The target is an HTH OST-type domain-containing protein, or possibly one domain of it: MQLSEGTGHSESPESATEYLRSAVEASSDDNGWASLSNVGGLIVKRYPDFDARTYGYAKLSKLIRSLDAFELCSSHTQGKQAVLYVREKKHYD

The starting binder is a nanobody (VHH) of 113 residues: DVQLQASGGGSVQAGGSLRLSCVASQNIDRFLALGWYRQVPGSQRERVALISDFGTKIAGSVEGRFTISRDNAKNSIYLQMNNLKPEDSAVYYCRAADFRSYWGQGTQVTVSS

Computed backbone of the complex, before any changes:
Amino acid sequence: MQLSEGTGHSESPESATEYLRSAVEASSDDNGWASLSNVGGLIVKRYPDFDARTYGYAKLSKLIRSLDAFELCSSHTQGKQAVLYVREKKHYD
Amino acid sequence: DVQLQASGGGSVQAGGSLRLSCVASQNIDRFLALGWYRQVPGSQRERVALISDFGTKIAGSVEGRFTISRDNAKNSIYLQMNNLKPEDSAVYYCRAADFRSYWGQGTQVTVSS
Repeated sequence: MQLSEGTGHSESPESATEYLRSAVEASSDDNGWASLSNVGGLIVKRYPDFDARTYGYAKLSKLIRSLDAFELCSSHTQGKQAVLYVREKKHYD
Repeated sequence: DVQLQASGGGSVQAGGSLRLSCVASQNIDRFLALGWYRQVPGSQRERVALISDFGTKIAGSVEGRFTISRDNAKNSIYLQMNNLKPEDSAVYYCRAADFRSYWGQGTQVTVSS
């Protein structure tokens, strides 16, 4: 018997997928790419109780990597941290 | 539960115009994204136009010809389609999204040459 208090998550990852799908669509360019900072900012603005830890992940990027619906890519600019971009996969068949 | 009703499709000759309407059963200000998508048989649904907190976005293939707009008082979004081409023929779907996506039933647009 496992107490939920010790695991740090209480929701299925599938419910996070729908939040993320909507936020990515709202933030994305014509090619479907959205910066992770825009996606995260929009979610916090509209859903202030959202937390990747609810799904068992310390960071939003790790939660997104765990989901098949999305792809991540990064860009590296000299003197800056890599910027993460997320896109919903276009083909689900 | 949110319901979307799309209308305004029809047949038109190339160069013509149509205006699609989509009425939502709830206040459209609540949604993260409002948009129009289209699909031809055998292809995946593609985004045509979007309104979000980041402004409006129009697909490059219809830029300069299509315009998306909203009327909050009527809980409606619109797609104005000008200078229509045969390749614009498709079923057009409206979408409203917050923590879920809601889709209209579709309205057929047919452009003859």

The site on the target is largely helical. One stretch presents E18, Y19, S22, A23, E25 and A26, then runs into a polar loop of S27, S28, D29 and D30. Another presents N38, G41, L42, K45 and R46, followed by Y47 in a loop. A strand contributes W33. The surface thus has acidic and basic regions, along with nonpolar patches.

All structures and binding effects here are computed rather than measured, and may be mistaken. Residues are numbered sequentially along each chain, not by an antibody scheme. Every swap is made in the binder and judged against the template, the best design so far. The first template is the starting nanobody, which has no reliable modelled placement on the target.

## Step 1: D53W and S101N

Combining D53W in CDR2 with S101N in CDR3 is computed to be unfavorable. An acid gives way to a bulky aromatic ring, and a small hydroxyl to an amide. Neither design docks convincingly, so there are no contacts to explain the decline.

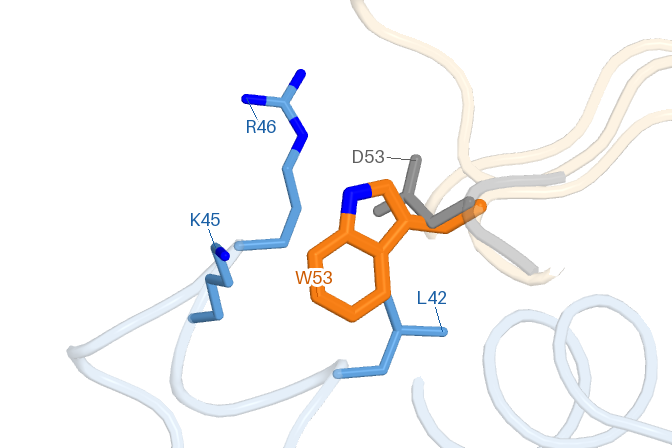
Binder swap D53W near target L42, K45 and R46, with the old side chain gray, the new one orange and target residues blue. Each close-up shows one of several predicted models, with close polar atoms joined by dashes; some don't hold up in repeat predictions, and the text doesn't count them.

## Step 2: R30T and S52D

With R30T in CDR1 and S52D in CDR2, the binder underperforms in silico. Both swaps make it more negative, one by removing a base and the other by adding an acid. Its placement remains uncertain, and neither swap can be singled out.

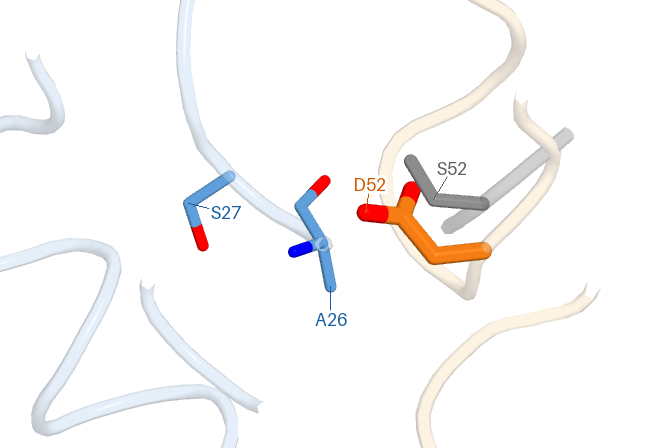
S52D beside target A26 and S27.

## Step 3: L32Q and S101T

The pairing of L32Q in CDR1 and S101T in CDR3 is predicted to be deleterious. Glutamine replaces a hydrophobic side chain with a polar one, while threonine keeps the hydroxyl and adds a methyl group. Again no dependable complex emerges to separate their effects.

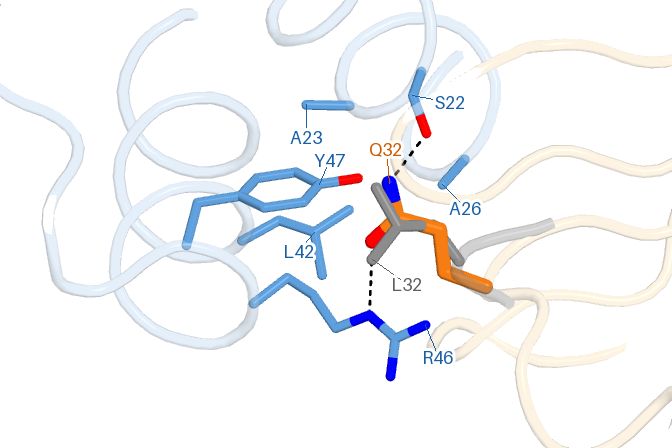
L32Q among target S22, A23, A26, L42, R46 and Y47.

## Step 4: L32Q

On its own, L32Q also underperforms in silico. The glutamine is therefore enough to cause a decline without S101T. This suggests that leucine's nonpolar character is useful here, although no trustworthy contacts show how.

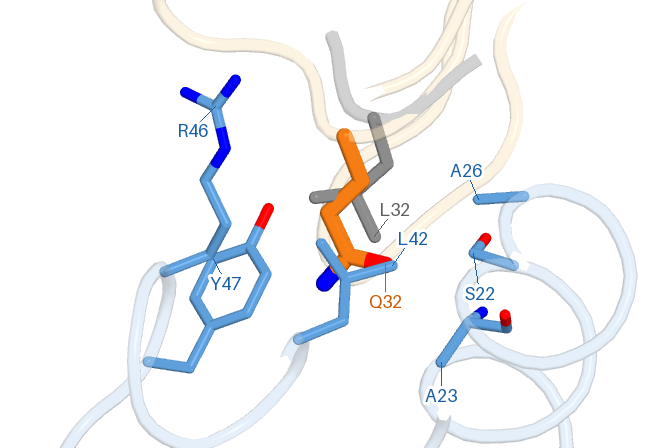
The single swap L32Q, with target S22, L42, R46 and Y47 among the residues drawn.

## Step 5: L50I and S52R

Two CDR2 swaps, L50I and S52R, are together computed to be unfavorable. The first moves a branch closer to the backbone, and the second puts a long cation in place of a small serine. With the binding mode unresolved, the cause is unknown.

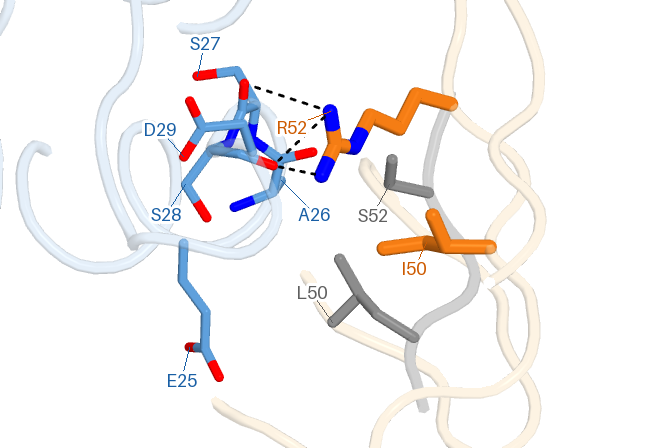
S52R and L50I alongside target residues E25 through D29.

## Step 6: D53Y

D53Y is predicted to be deleterious. There is still no credible pose, but both aromatic replacements for this aspartate have now accompanied a decline, and tyrosine does so unaided. The binder may need the charge, the small size or both.

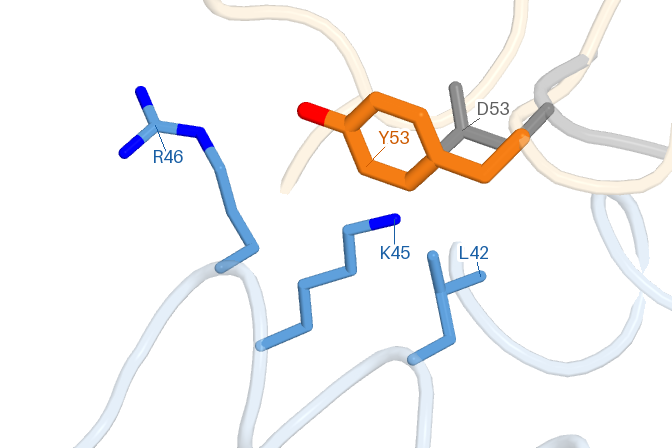
D53Y near target L42, K45 and R46.

## Step 7: L32I and D98E

L32I in CDR1 with D98E in CDR3 is predicted to be neutral. Each swap preserves its chemical class, hydrophobic at 32 and acidic at 98, which may explain the tolerance. The complex stays poorly defined, and the starting nanobody remains the template.

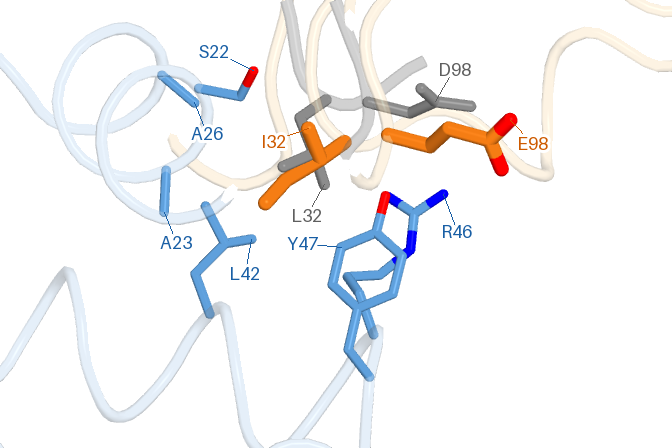
L32I and D98E with target residues including S22, L42, R46 and Y47.

## Step 8: F99L

The CDR3 swap F99L outperforms the template in silico and is carried forward. The model now places the binder with confidence, and L99 rests against target Y19 and Y47. A branched aliphatic group may fit against these tyrosines more easily than a rigid phenyl ring, though there is no reliable phenylalanine pose for comparison.

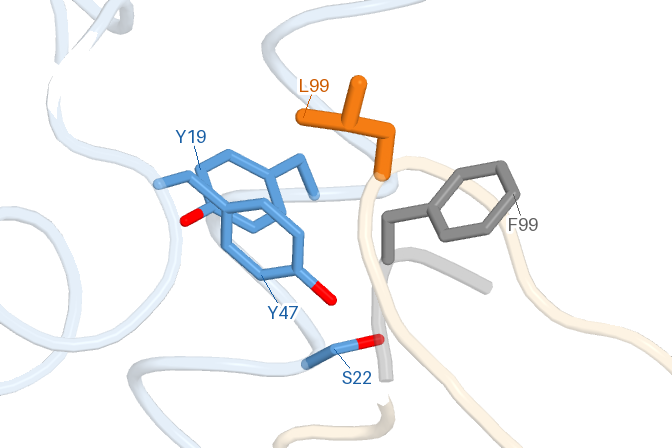
F99L beside target Y19, S22 and Y47.

## Step 9: D53W and S101T

On the new template, D53W with S101T is computed to be strongly unfavorable. Before the swaps, binder D53 lies against target L42 and forms salt bridges with K45 and R46, while binder S101 hydrogen-bonds to target E18. Afterward, the pose is no longer dependable.

Tryptophan cannot supply the negative charge that complements those basic residues, a plausible reason that also fits steps 1 and 6. A contribution from S101T cannot be excluded.

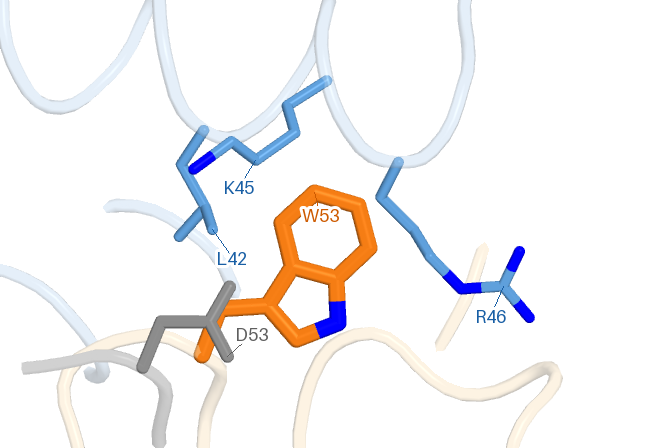
D53W with target L42, K45 and R46.

## Step 10: A97P

A97P, in CDR3, underperforms by a wide margin in silico. The alanine only grazes target S22 and Y47, yet replacing it leaves the binder without a convincing placement. Since so little direct contact is at stake, the backbone is the likelier cause: proline lacks an amide hydrogen and restricts the shapes the loop can take.

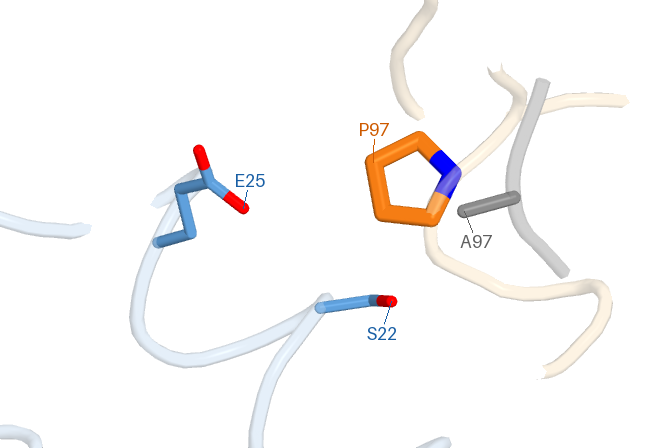
A97P near target S22 and E25, with the variant laid onto the earlier design's pose.

## Step 11: D53N and K57Y

The CDR2 pair D53N and K57Y is predicted to be severely deleterious. In the template, binder D53 pairs with target K45 and R46, and binder K57 hydrogen-bonds to the backbone of target A26 while lying against S28. The variant has no well-defined pose.

Asparagine keeps aspartate's size but not its charge, and tyrosine removes a flexible cation from beside a loop rich in oxygen atoms. Either loss could account for the result.

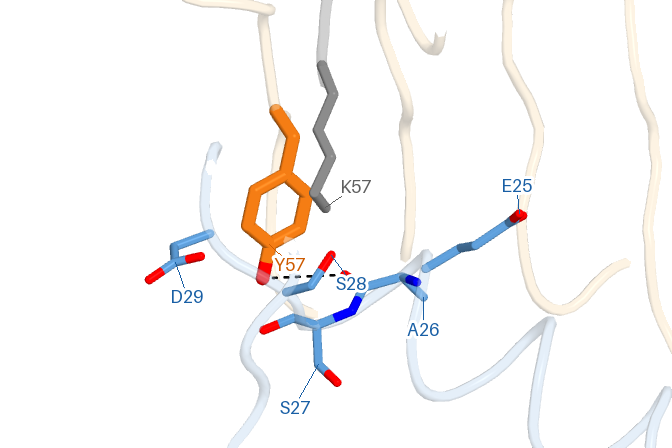
K57Y alongside target residues E25 through D29.

## Step 12: K57R and A97V

K57R in CDR2 with A97V in CDR3 is computed to be strongly favorable, and both swaps enter the template. R57 keeps lysine's packing against target S28, but its hydrogen bond goes to the backbone of S28 instead of A26. V97 packs against target S22, which alanine only brushed.

The surrounding interface shifts too. Binder A33 meets target A26, and the binder's framework R47 gains hydrogen bonds to the backbone of target S28 and D29. Binder R47 and L50 stop packing on target E25, and binder R95 loses its hydrogen bond to target S22. Arginine's several donors plausibly suit the loop's carbonyls, and valine may fill spare room, but their shares of the gain cannot be separated.

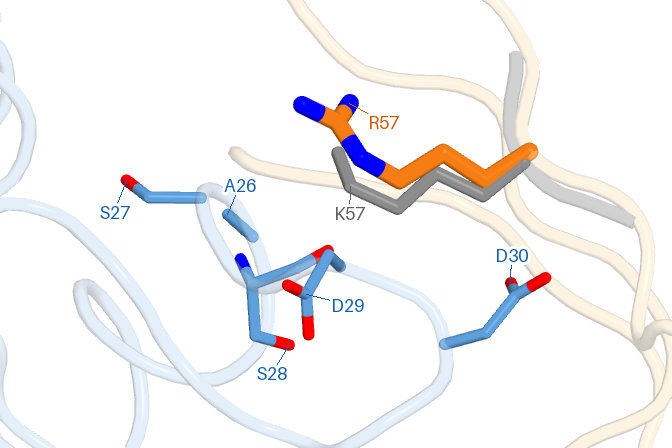
K57R beside target residues A26 through D30, with the old binder laid onto the new pose.

## Step 13: L99H

L99H underperforms in silico. Histidine still lies against target Y19 and Y47 and even adds a hydrogen bond from its backbone to Y47, so the contacts alone do not explain the decline. Taken with step 8, the result suggests that this spot prefers an aliphatic side chain to a flat ring, whether polar or not.

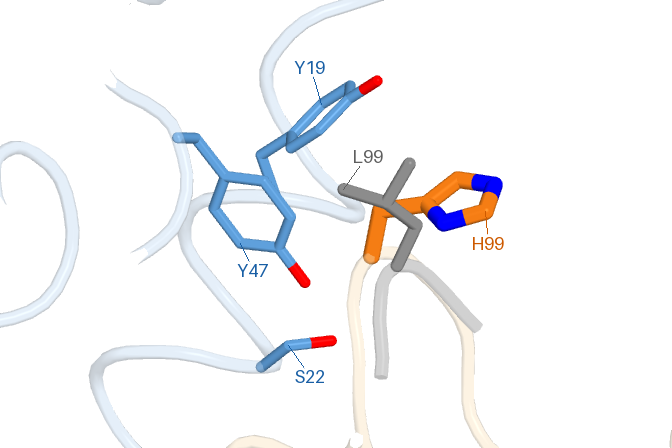
L99H beside target Y19, S22 and Y47.

## Step 14: D29Y and S52N

Together, D29Y in CDR1 and S52N in CDR2 are predicted to be beneficial, and both are retained. Binder position 29 stays peripheral, skimming target R46 as aspartate and K45 as tyrosine. N52 preserves serine's hydrogen bond to the backbone of target A26, but packs against L42 instead of A26.

Nearby, binder D53 gains packing on target K45, binder F54 gains target G41 while leaving S27, and binder R57 adds a hydrogen bond to the backbone of target S27. Binder R47 gives up a salt bridge with target E25 and its bond to the backbone of target D29. The longer asparagine may help seat CDR2 against the helix bearing L42, although neither swap is tested alone.

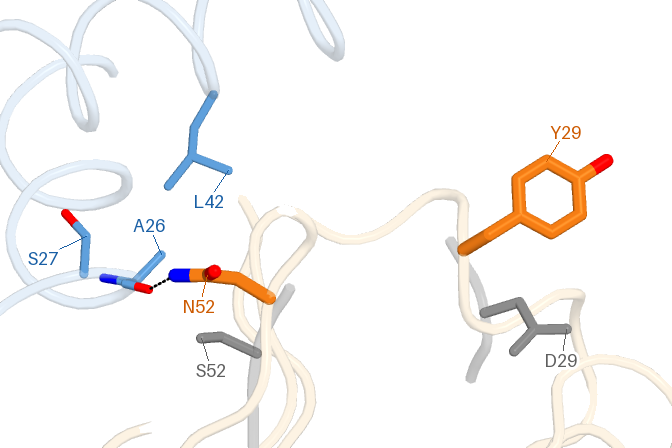
S52N and D29Y, shown with target A26, S27 and L42.

## Step 15: F54E

F54E, in CDR2, is computed to be highly unfavorable. The phenylalanine covers target N38, G41 and L42, whereas glutamate makes no lasting contact. Binder D53 also loses its packing on target K45, and binder R57 its packing on target S27. New contacts from binder R47 to target E25 and from binder V97 to target S22 do not compensate.

Glycine leaves a shallow patch on a helix, which a flat ring can cover. A carboxylate probably prefers to stay in water.

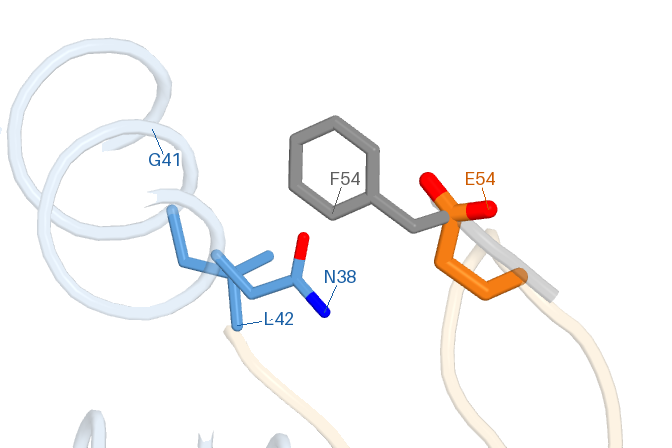
F54E near target N38, G41 and L42.

## Step 16: A33F and A59S

A binder carrying A33F in CDR1 and A59S in CDR2 underperforms markedly in silico. Position 59 makes only glancing contact with target D30 in either form. F33 extends alanine's contact with target A26 to E25, and binder L32 and F54 also gain packing.

However, binder D53 loses its salt bridge with target K45, binder D98 its hydrogen bond to target Y47, and binder R57 its contact with target D29. The large ring may wedge the partners out of register, though A59S could share the blame. More packing does not necessarily mean a better predicted fit.

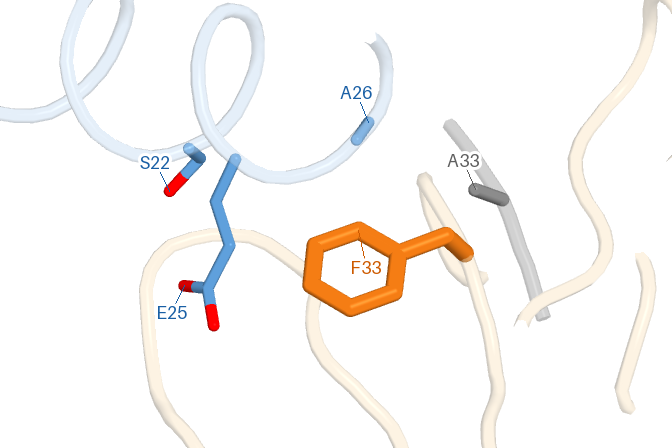
A33F beside target S22, E25 and A26.

## Step 17: R95K

R95K, in CDR3, is predicted to be neutral. Lysine keeps arginine's salt bridge with target E25, and binder V97 picks up a contact with the same glutamate. Positive charge seems to matter more here than the shape of the group carrying it. The template keeps R95.

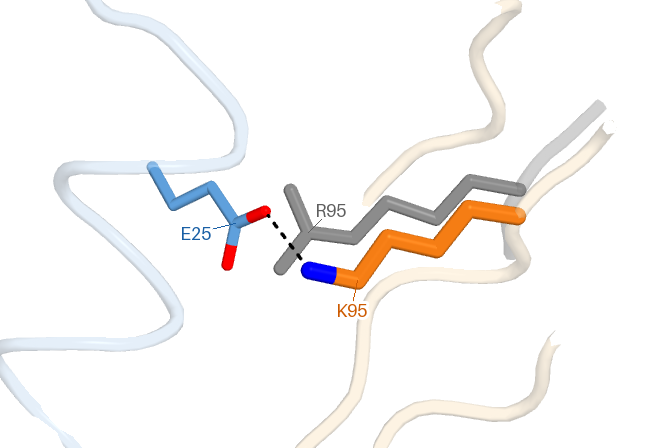
R95K with target E25.

## Step 18: V97I

V97I is likewise predicted to be neutral. In the current template, valine packs against target A26, and isoleucine reaches E25 as well. There appears to be room for the extra carbon but little reward for it, so V97 stays.

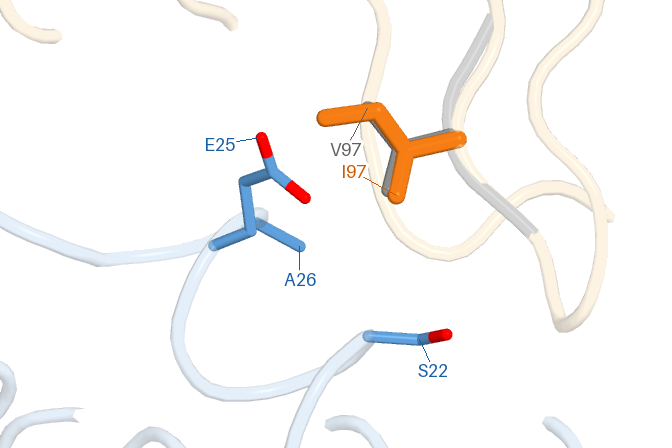
V97I beside target S22, E25 and A26.

## The resulting design

The best design is the template from step 14, which carries D29Y, S52N, K57R, A97V and F99L. It far outperforms the starting nanobody in silico, and its interface is modelled with confidence.

Its sequence is: DVQLQASGGGSVQAGGSLRLSCVASQNIYRFLALGWYRQVPGSQRERVALINDFGTRIAGSVEGRFTISRDNAKNSIYLQMNNLKPEDSAVYYCRAVDLRSYWGQGTQVTVSS

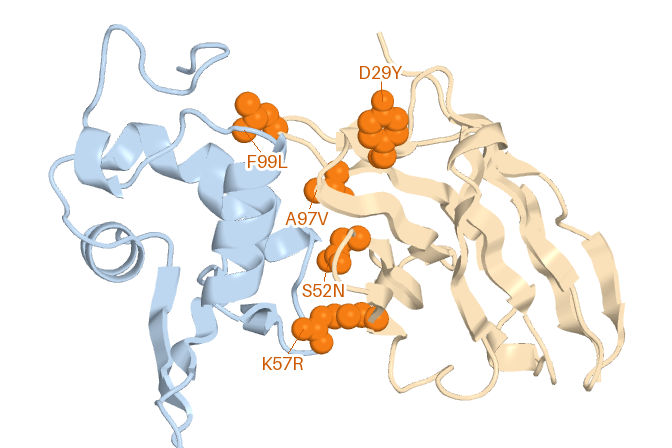
The final complex, with the target pale blue, the binder pale orange and the side chains that differ from the start as orange spheres.

The predictions favor a binder that covers the nonpolar parts of the helices with closely fitted side chains. That means leucine at 99 against target Y19 and Y47, phenylalanine at 54 over target N38, G41 and L42, and valine or isoleucine at 97 near target A26. They also favor an aliphatic residue at 32, where leucine meets target S22, L42, R46 and Y47, and probably a small one at 33.

Around this packing, they favor complementary charges: an acid at 53 for target K45, another at 98 for target R46, and either arginine or lysine at 95 for target E25. The target's backbone from E25 to S28 takes hydrogen bonds from binder R47, N52 and R57, though the support for N52 and R57 comes only from paired swaps.

The swaps that the predictions disfavor most clearly, because each is tested alone, are glutamine at 32, tyrosine at 53, glutamate at 54, proline at 97, and histidine or a return to phenylalanine at 99. Paired swaps also argue, less firmly, against losing the charge at 57 or adding bulk at 33.